Substitutions in a minibinder against an Actinomycetes transcription initiation protein

The target is a transcription initiation protein from Actinomycetes.

Target sequence: MRYMLLICVDDAVEVAPEERSAEPWVEEMQRRGVRRDGSRLRPGSDATTVRLQAGEVVLSDGPFAETKEQIAGYDVIECEDLDEAIEVASKHPVAKFGAIEVRPFWEE

Starting binder sequence: MSLEEIRRTEEFREFREKIERAARKYDLSEEEIRRALEFLDTGGAGKEEVAEEFRRIGEDAAHFWLYLSRSFARFLASFQ

The predicted pose of the binder on its target:
């Protein structure tokens, strides 16, 4: 089954660069055959939120929601079940100082 | 349902196969995988001792144990 991992951080939390690096985790999860895709995303301050209201495009600078932790990246994983997805997420370095949202995909 | 009855179900057979497939993704020997399956086959006997065994193997085995123990608890709860 496929899961989205939304990698969320609070920019106010200072972390050493080596503690932030996900490269060892990415290498491991690709070797395990569970990681299918993923990328870093630019900060929420670089986001643009788009809505259509009364036939008009309405733009807001920033993310759609103001939260303590903001999305900084994503991974798509494929594994046996949610419990495996939780274990995979728990090994991600951001789990120690940020948050990882595990969201199941709809499966065909 | 008793643990003995649950372990005879097709659902348990499928669960056991799922755990074995997942275990092969971790840095575990064949003996260590058999130990994990034995834990399931006994209905979770010696849980604390088995947990310590996996923690002593290494960090990857400890993470596998976290998956196994959570997944088995959830599986058993599905029969309530």
């Amino acid at each position: 089954m496929r899961y989205m991992l939304l990698i969320c951080v609070d920019d106010a939390v200072e972390v050493a660069p080596e503690e932030r690096s996900a490269e060892p985790w990415v290498e491991e999860m690709q070797r395990r055959g569970v990681r299918r895709d993923g990328s870093r995303l630019r900060p929420g301050s670089d986001a643009t939120t788009v809505r259509l209201q009364a036939g008009e495009v309405v733009l807001s600078d920033g993310p759609f929601a103001e939260t303590k932790e903001q999305i900084a990246g994503y991974d798509v994983i494929e594994c046996e079940d949610l419990d495996e997805a939780i274990e995979v997420a728990s090994k991600h370095p951001v789990a120690k100082f940020g948050a990882i949202e595990v969201r199941p995909f709809w499966e065909e | 349902m008793s643990l003995e009855e649950i372990r005879r179900t097709e659902e348990f057979r499928e669960f056991r196969e799922k755990i074995e497939r997942a275990a092969r993704k971790y840095d575990l020997s064949e003996e260590e995988i058999r130990r994990a399956l034995e834990f399931l086959d006994t209905g979770g006997a010696g849980k604390e001792e088995v947990a310590e065994e996996f923690r002593r193997i290494g960090e990857d085995a400890a993470h596998f144990w976290l998956y196994l123990s959570r997944s088995f608890a959830r599986f058993l709860a599905s029969f309530q």

All structures and outcomes here come from computational prediction, and none has been measured in an experiment.

What does R74->H, in the binder's fifth helix, do to the starting design?

Result: Predicted binding is essentially unchanged. Binder R74 forms a salt bridge with target D83, and H74 hydrogen-bonds to the same residue, while binder R70 stops packing against it. Either polar partner seems acceptable here. The starting design remains the current lead.

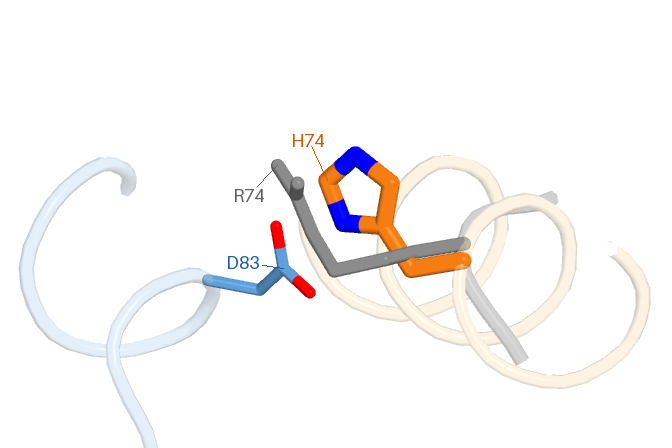
R74->H beside target D83, with the old side chain in gray, the new one in orange and target residues in blue. Here and below, any dashes link polar atoms that lie close in one sampled model; only those that persist from model to model count as bonds in the text.

How does a mutant fare with I19->F and Y26->R in helix 2, together with R74->H?

Result: The modelled interface improves, and this mutant becomes the current lead. Binder Y26 hydrogen-bonds to and rests against target R32 and E87. R26 instead forms salt bridges with target E84 and E87, which plausibly outweigh its closeness to the positive R32. Position 19 has no lasting target contact, and H74 again hydrogen-bonds to target D83.

Elsewhere, binder E59 pairs with target K96 and binder H63 engages target S90, while binder K18 and R21 lose contacts with target E80 and D81. No one substitution can claim the gain.

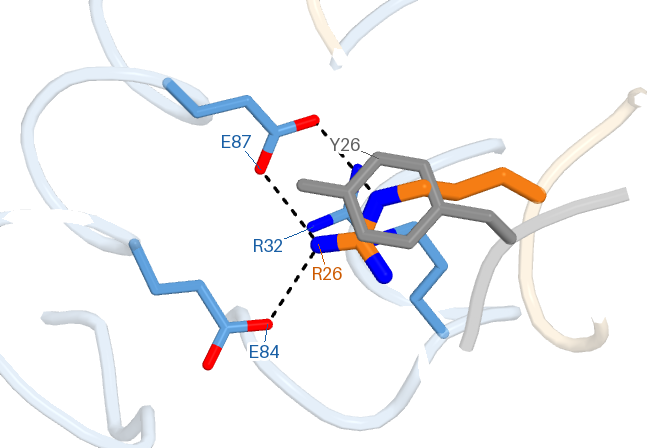
Y26->R with target R32, E84 and E87.

What follows from E59->D and Y67->D, both in helix 5?

Result: Predicted binding is greatly reduced, and the binder can no longer be placed reliably. In the current lead, E59 pairs with target K96 and Y67 lies against target D83, E84 and E87. Aspartate at 67 would put a negative charge against that acidic patch, a likely problem, though shortening residue 59 may contribute.

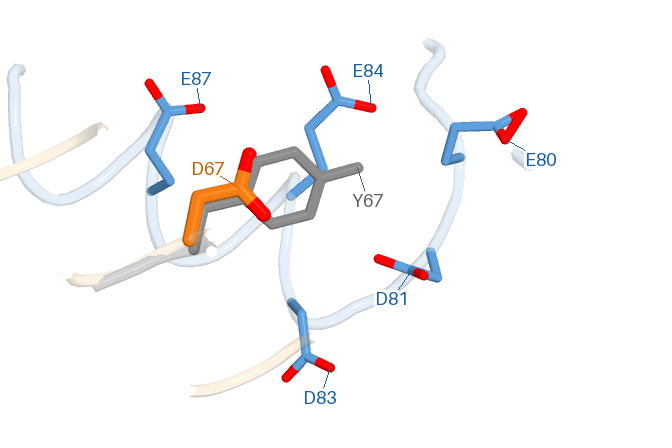
Y67->D overlaid on the earlier design's pose, with target D83, E84 and E87.

What happens when helix 5 takes E59->N, H63->M and Y67->Q?

Result: The modelled interface deteriorates sharply, leaving no dependable arrangement of the chains. The substitutions remove the charge that pairs with target K96, the histidine that hydrogen-bonds to target S90 and touches K91, and the ring covering the acidic patch. Their separate costs cannot be told apart.

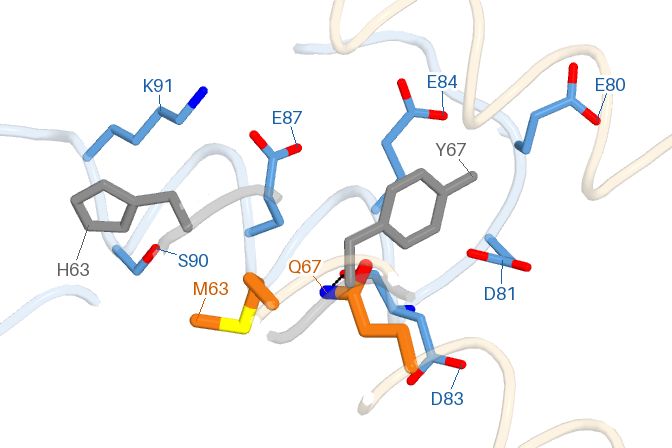
Y67->Q and H63->M with target D83, E84, E87, S90 and K91.

What is the effect of R70->Y alone, in helix 5?

Result: It is predicted to diminish binding severely. Binder R70 forms a salt bridge with target D83, which a neutral tyrosine cannot reproduce. The mutant has no trustworthy docked position, suggesting that the charge or shape of arginine matters here.

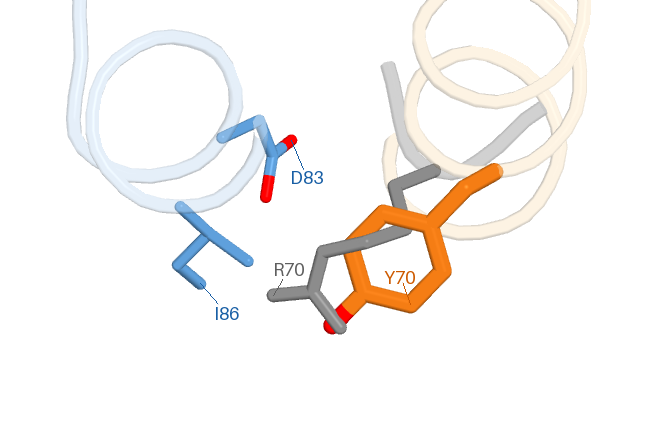
R70->Y with target D83 and I86.

How does the design respond to I57->L in helix 4 and A73->R in helix 5?

Result: Predicted binding is improved, and both substitutions join the current lead. Neither position touches the target consistently, before or after, although binder K18 regains its packing against target E80. Better helix packing or extra positive charge near an acidic surface might help, but direct contacts do not explain the gain.

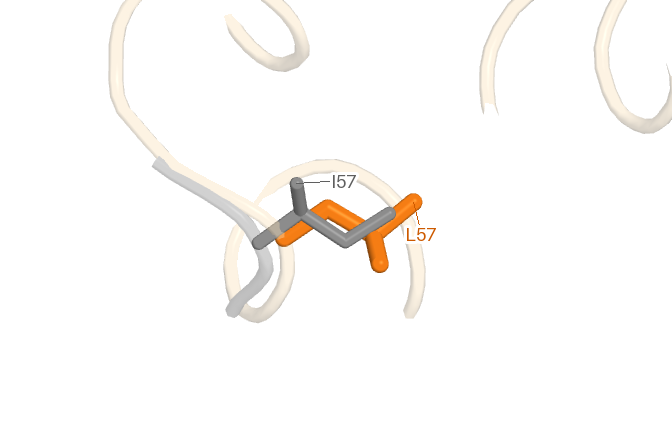
I57->L, with no target residue close enough to draw.

What do H63->M and L66->H, a turn apart in helix 5, do together?

Result: The modelled interface deteriorates markedly. Binder H63 hydrogen-bonds to target S90 and packs against S90 and K91, whereas methionine keeps only the K91 contact. Binder L66 grazes target I86, E87 and S90, and histidine there makes no regular contact. A new salt bridge from binder K18 to target D81 does not compensate. Losing the hold on S90 is a plausible cause, but either substitution could be responsible.

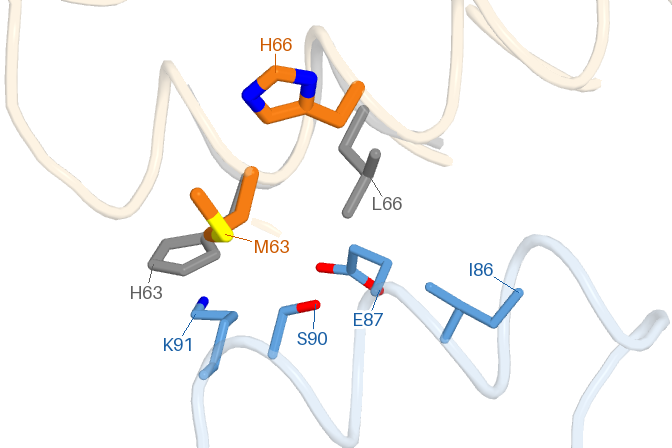
H63->M and L66->H with target I86, E87, S90 and K91.

What comes of K25->M in helix 2, with D60->L and Y67->V in helix 5?

Result: Predicted binding falls steeply, and no clear binding mode emerges. In the current lead, K25 brushes target R32, and D60 forms a salt bridge with target K91 while sitting near the like-charged E28. Leucine would remove that attraction along with the repulsion, and valine is probably too short to replace Y67 on the acidic patch.

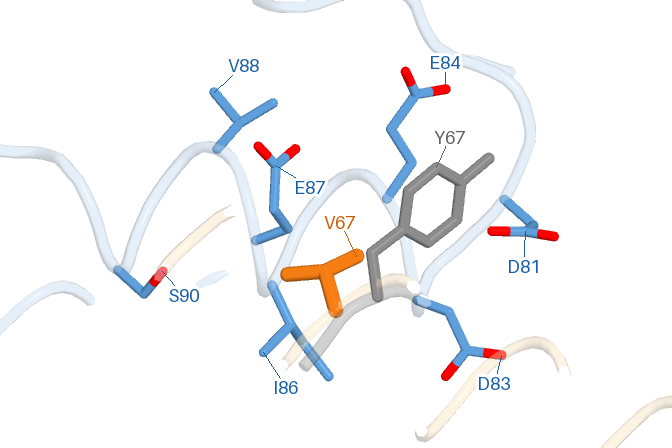
Y67->V overlaid on the earlier design's pose, with target D83, E84 and E87.

How does a mutant with K18->M and K25->R in helix 2, plus Y67->L, compare?

Result: Predicted binding is much reduced, and the binder's placement is uncertain. In the current lead, K18 rests against target E80 and K25 only skims target R32. Leucine at 67 offers bulk without tyrosine's flat ring or hydroxyl, which may suit the acidic patch poorly, though its effect is not isolated.

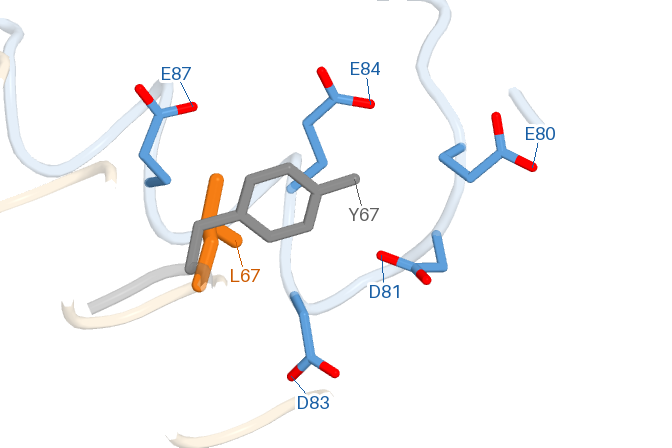
Y67->L overlaid on the earlier design's pose, with target D83, E84 and E87.

What happens with K18->L, E59->Y and R70->K?

Result: The modelled interface deteriorates badly, with no convincing complex. Binder K18 touches target E80 in the current lead, and E59 only just reaches target K96. Lysine at 70 keeps the charge that pairs with target D83 but lacks arginine's reach and forked hydrogen-bonding group. That may matter, as may the other substitutions.

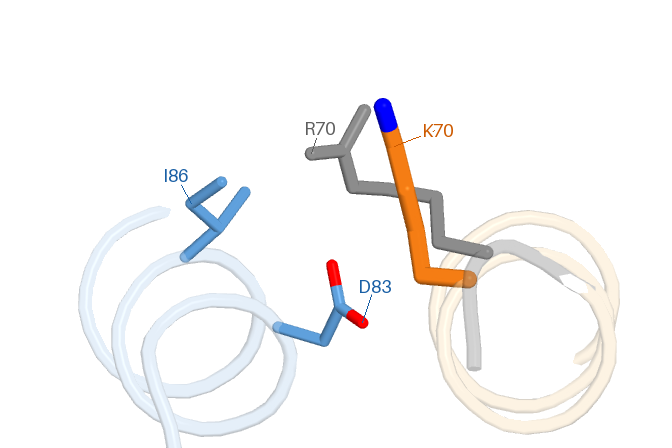
R70->K overlaid on the earlier design's pose, with target D83 and I86.

What is the combined effect of K18->R, H63->Y and H74->R?

Result: Predicted binding is reduced. Binder R18 keeps the contact with target E80 and adds a salt bridge to D81. Binder Y63 still packs against target S90 and K91, with its hydrogen bond now going to the S90 backbone. Binder R74 replaces a hydrogen bond to target D83 with a salt bridge. These contacts look reasonable and do not account for the decline.

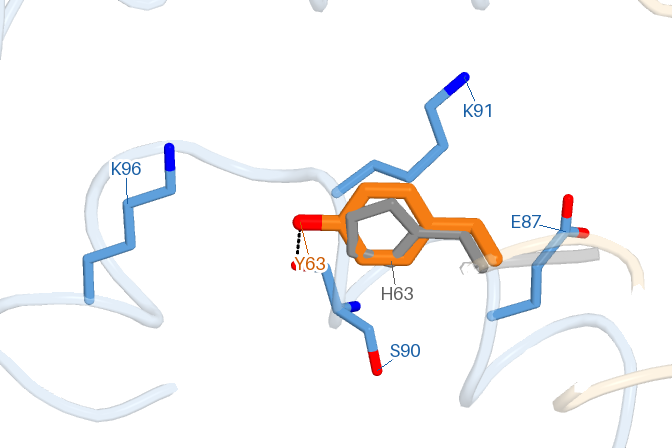
H63->Y with target E87, S90, K91 and K96.

What does Y67->F do on its own?

Result: It is predicted to diminish binding greatly. Phenylalanine lies against target D83, E84 and E87 just as tyrosine does, so the packing offers no explanation. The only chemical difference is the hydroxyl, which probably suits these polar surroundings. Y67 hydrogen-bonds to target D81 in the starting design, although that bond is not evident in the current lead.

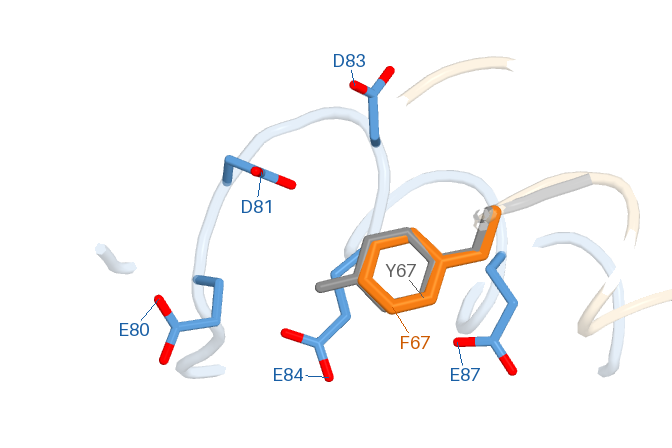
Y67->F with target E80, D81, D83, E84 and E87.

How do K25->Y in helix 2 and E59->M in helix 5 affect the design?

Result: Predicted binding drops heavily, and the mutant finds no settled position. Binder K25 and E59 make only glancing contact with target R32 and K96, respectively, so the contacts leave the size of the loss unexplained. Both substitutions swap a charge for a more hydrophobic group, which may be unfavorable on this polar surface.

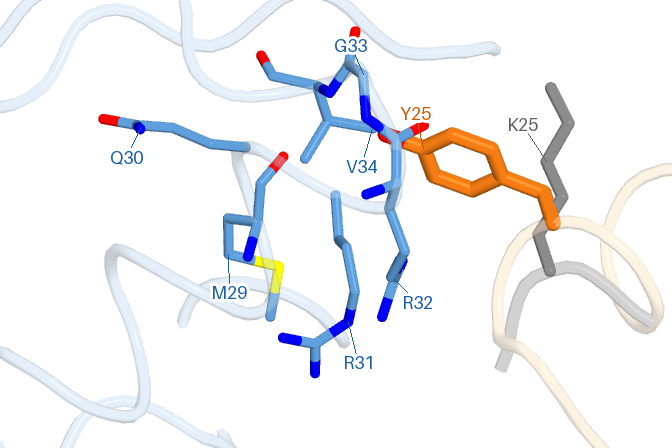
K25->Y overlaid on the earlier design's pose, with target R31, R32 and G33.

What follows from Y67->N and S71->K, on neighboring turns of helix 5?

Result: The modelled interface deteriorates severely, and the docking becomes unreliable. Asparagine is polar but probably cannot cover target D83, E84 and E87 as Y67 does. Binder S71 sits at the edge of contact with target D83, where a long lysine might crowd the interface despite its complementary charge.

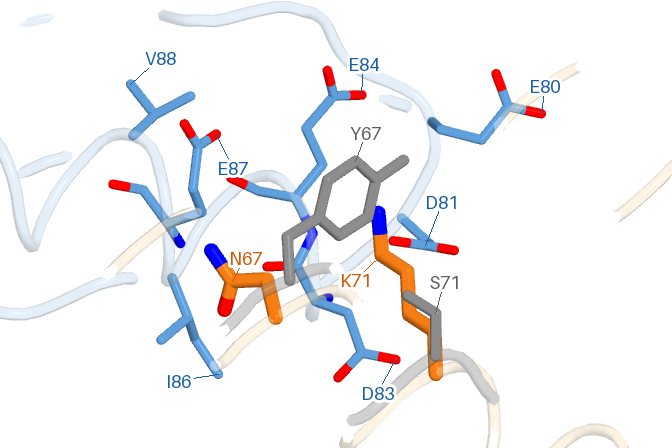
Y67->N and S71->K overlaid on the earlier design's pose, with target D83, E84 and E87.

How does F19->I in helix 2 fare alongside H74->R and S78->R in helix 5?

Result: This combination is predicted to diminish binding. Positions 19 and 78 have no persistent target contact in either form. Binder R74 makes a salt bridge with target D83 in place of the hydrogen bond, and binder K18 trades packing against target E80 for a salt bridge with D81. Since exchanging arginine and histidine at 74 makes little difference in the starting design, the cause may lie at 19 or 78.

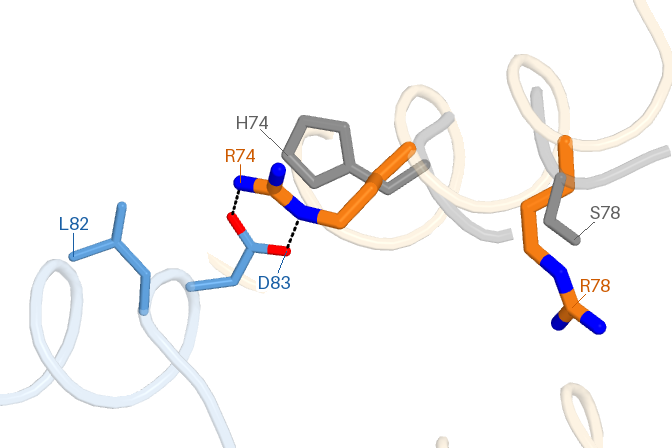
H74->R and S78->R with target L82 and D83.

What is the effect of R26->N alone, in helix 2?

Result: Predicted binding is sharply reduced. Binder R26 lies along target R32 and forms salt bridges with E84 and E87, whereas the shorter, neutral asparagine only hydrogen-bonds to R32. Binder K18 gains a salt bridge with target E80, but this does not offset the loss. Reaching the glutamates appears to be worth more than relieving the repulsion between arginines.

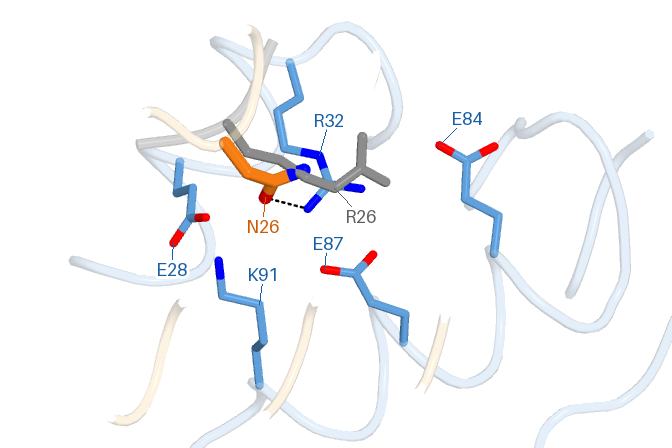
R26->N with target R32, E84 and E87.

What happens with K25->Y and R26->Q in helix 2, plus D27->E in the following loop?

Result: The modelled interface deteriorates greatly, leaving the binder's position unresolved. Glutamine lacks the charge with which R26 engages target E84 and E87, consistent with the asparagine result. The light contact of binder K25 with target R32 and the salt bridge from binder D27 to target R31 may also be disturbed.

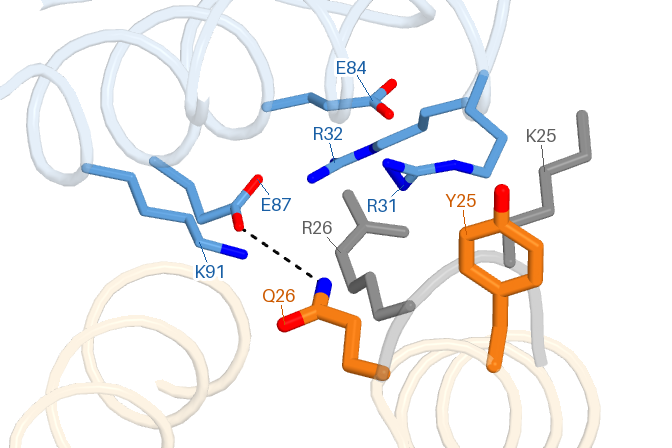
R26->Q and K25->Y with target R31, R32, E84 and E87.

What does E32->T, in the binder's third helix, do?

Result: It is predicted to boost binding, and the mutant becomes the current lead. Binder position 32 makes no sustained target contact as either residue. However, binder K25 now packs against target R32 and hydrogen-bonds to its backbone. The benefit therefore seems indirect, perhaps through a small shift of helix 2 or less negative charge on the binder.

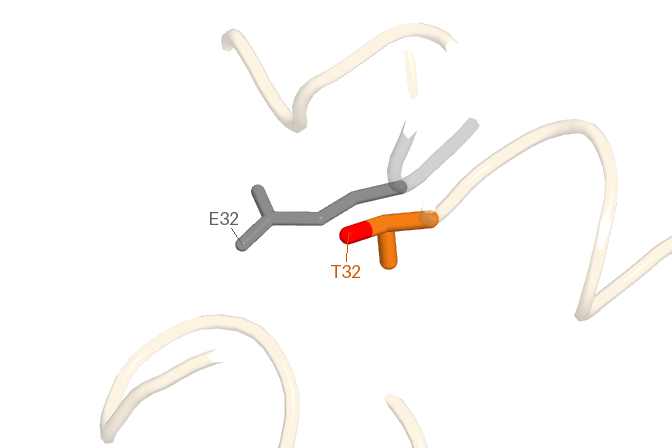
Binder E32->T, with no target residue close enough to draw.

How does the design respond to K18->Y in helix 2 and S71->N in helix 5?

Result: Predicted binding is strongly reduced, and no credible complex is modelled. In the current lead, K18 lightly touches target E80 and D81, and S71 grazes target D83. Losing a positive charge near acidic residues or enlarging residue 71 could be responsible, but such faint contacts do not settle the matter.

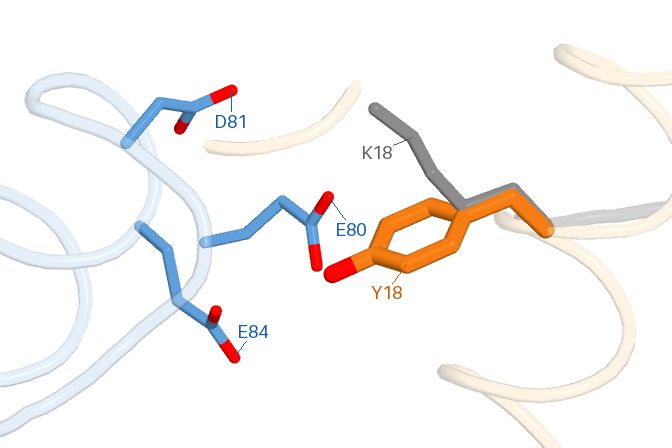
K18->Y overlaid on the earlier design's pose, with target E80, D81 and E84.

The best design overall carries I19->F, Y26->R, E32->T, I57->L, A73->R and R74->H. Its interface is modelled with confidence, and its predicted binding is far better than that of the starting design.

Final binder sequence: MSLEEIRRTEEFREFREKFERAARKRDLSEETIRRALEFLDTGGAGKEEVAEEFRRLGEDAAHFWLYLSRSFRHFLASFQ

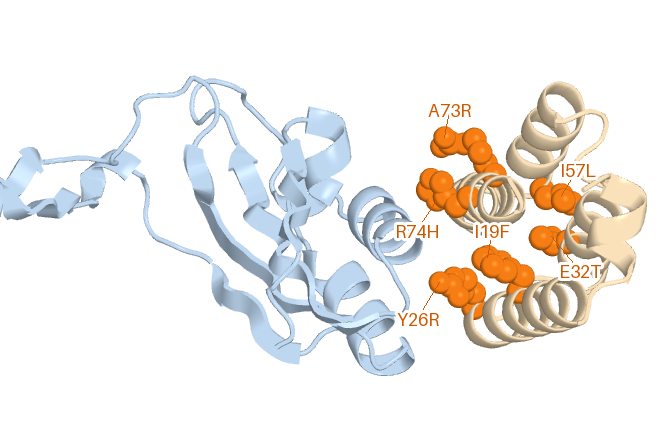
The whole final complex, with the target in pale blue, the binder in pale orange and side chains that differ from the start as orange spheres.

The predictions favor a binder that meets the target's acidic helix at D83, E84 and E87 with arginines and a tyrosine. Single substitutions give the clearest evidence for binder R26, which pairs with target E84 and E87, for binder R70, which pairs with target D83, and for binder Y67, which covers the patch and cannot be replaced even by phenylalanine.

Around this core, the favored design sets binder H63 against target S90 and K91, binder D60 against target K91, binder H74 against target D83, and binder K25 against target R32. The case for these polar and charged side chains is less direct, since it rests mostly on combined substitutions, and position 74 accepts arginine in the starting design. Residues away from the contact surface, notably binder T32, can also improve predicted binding.

The predictions argue against replacing Y67 or removing the positive charge at 26 or 70 and, more tentatively, against enlarging S71 or putting hydrophobic residues in place of the binder's charged rim. Extra salt bridges do not guarantee a better modelled interface, as several mutants gain one and still fall behind.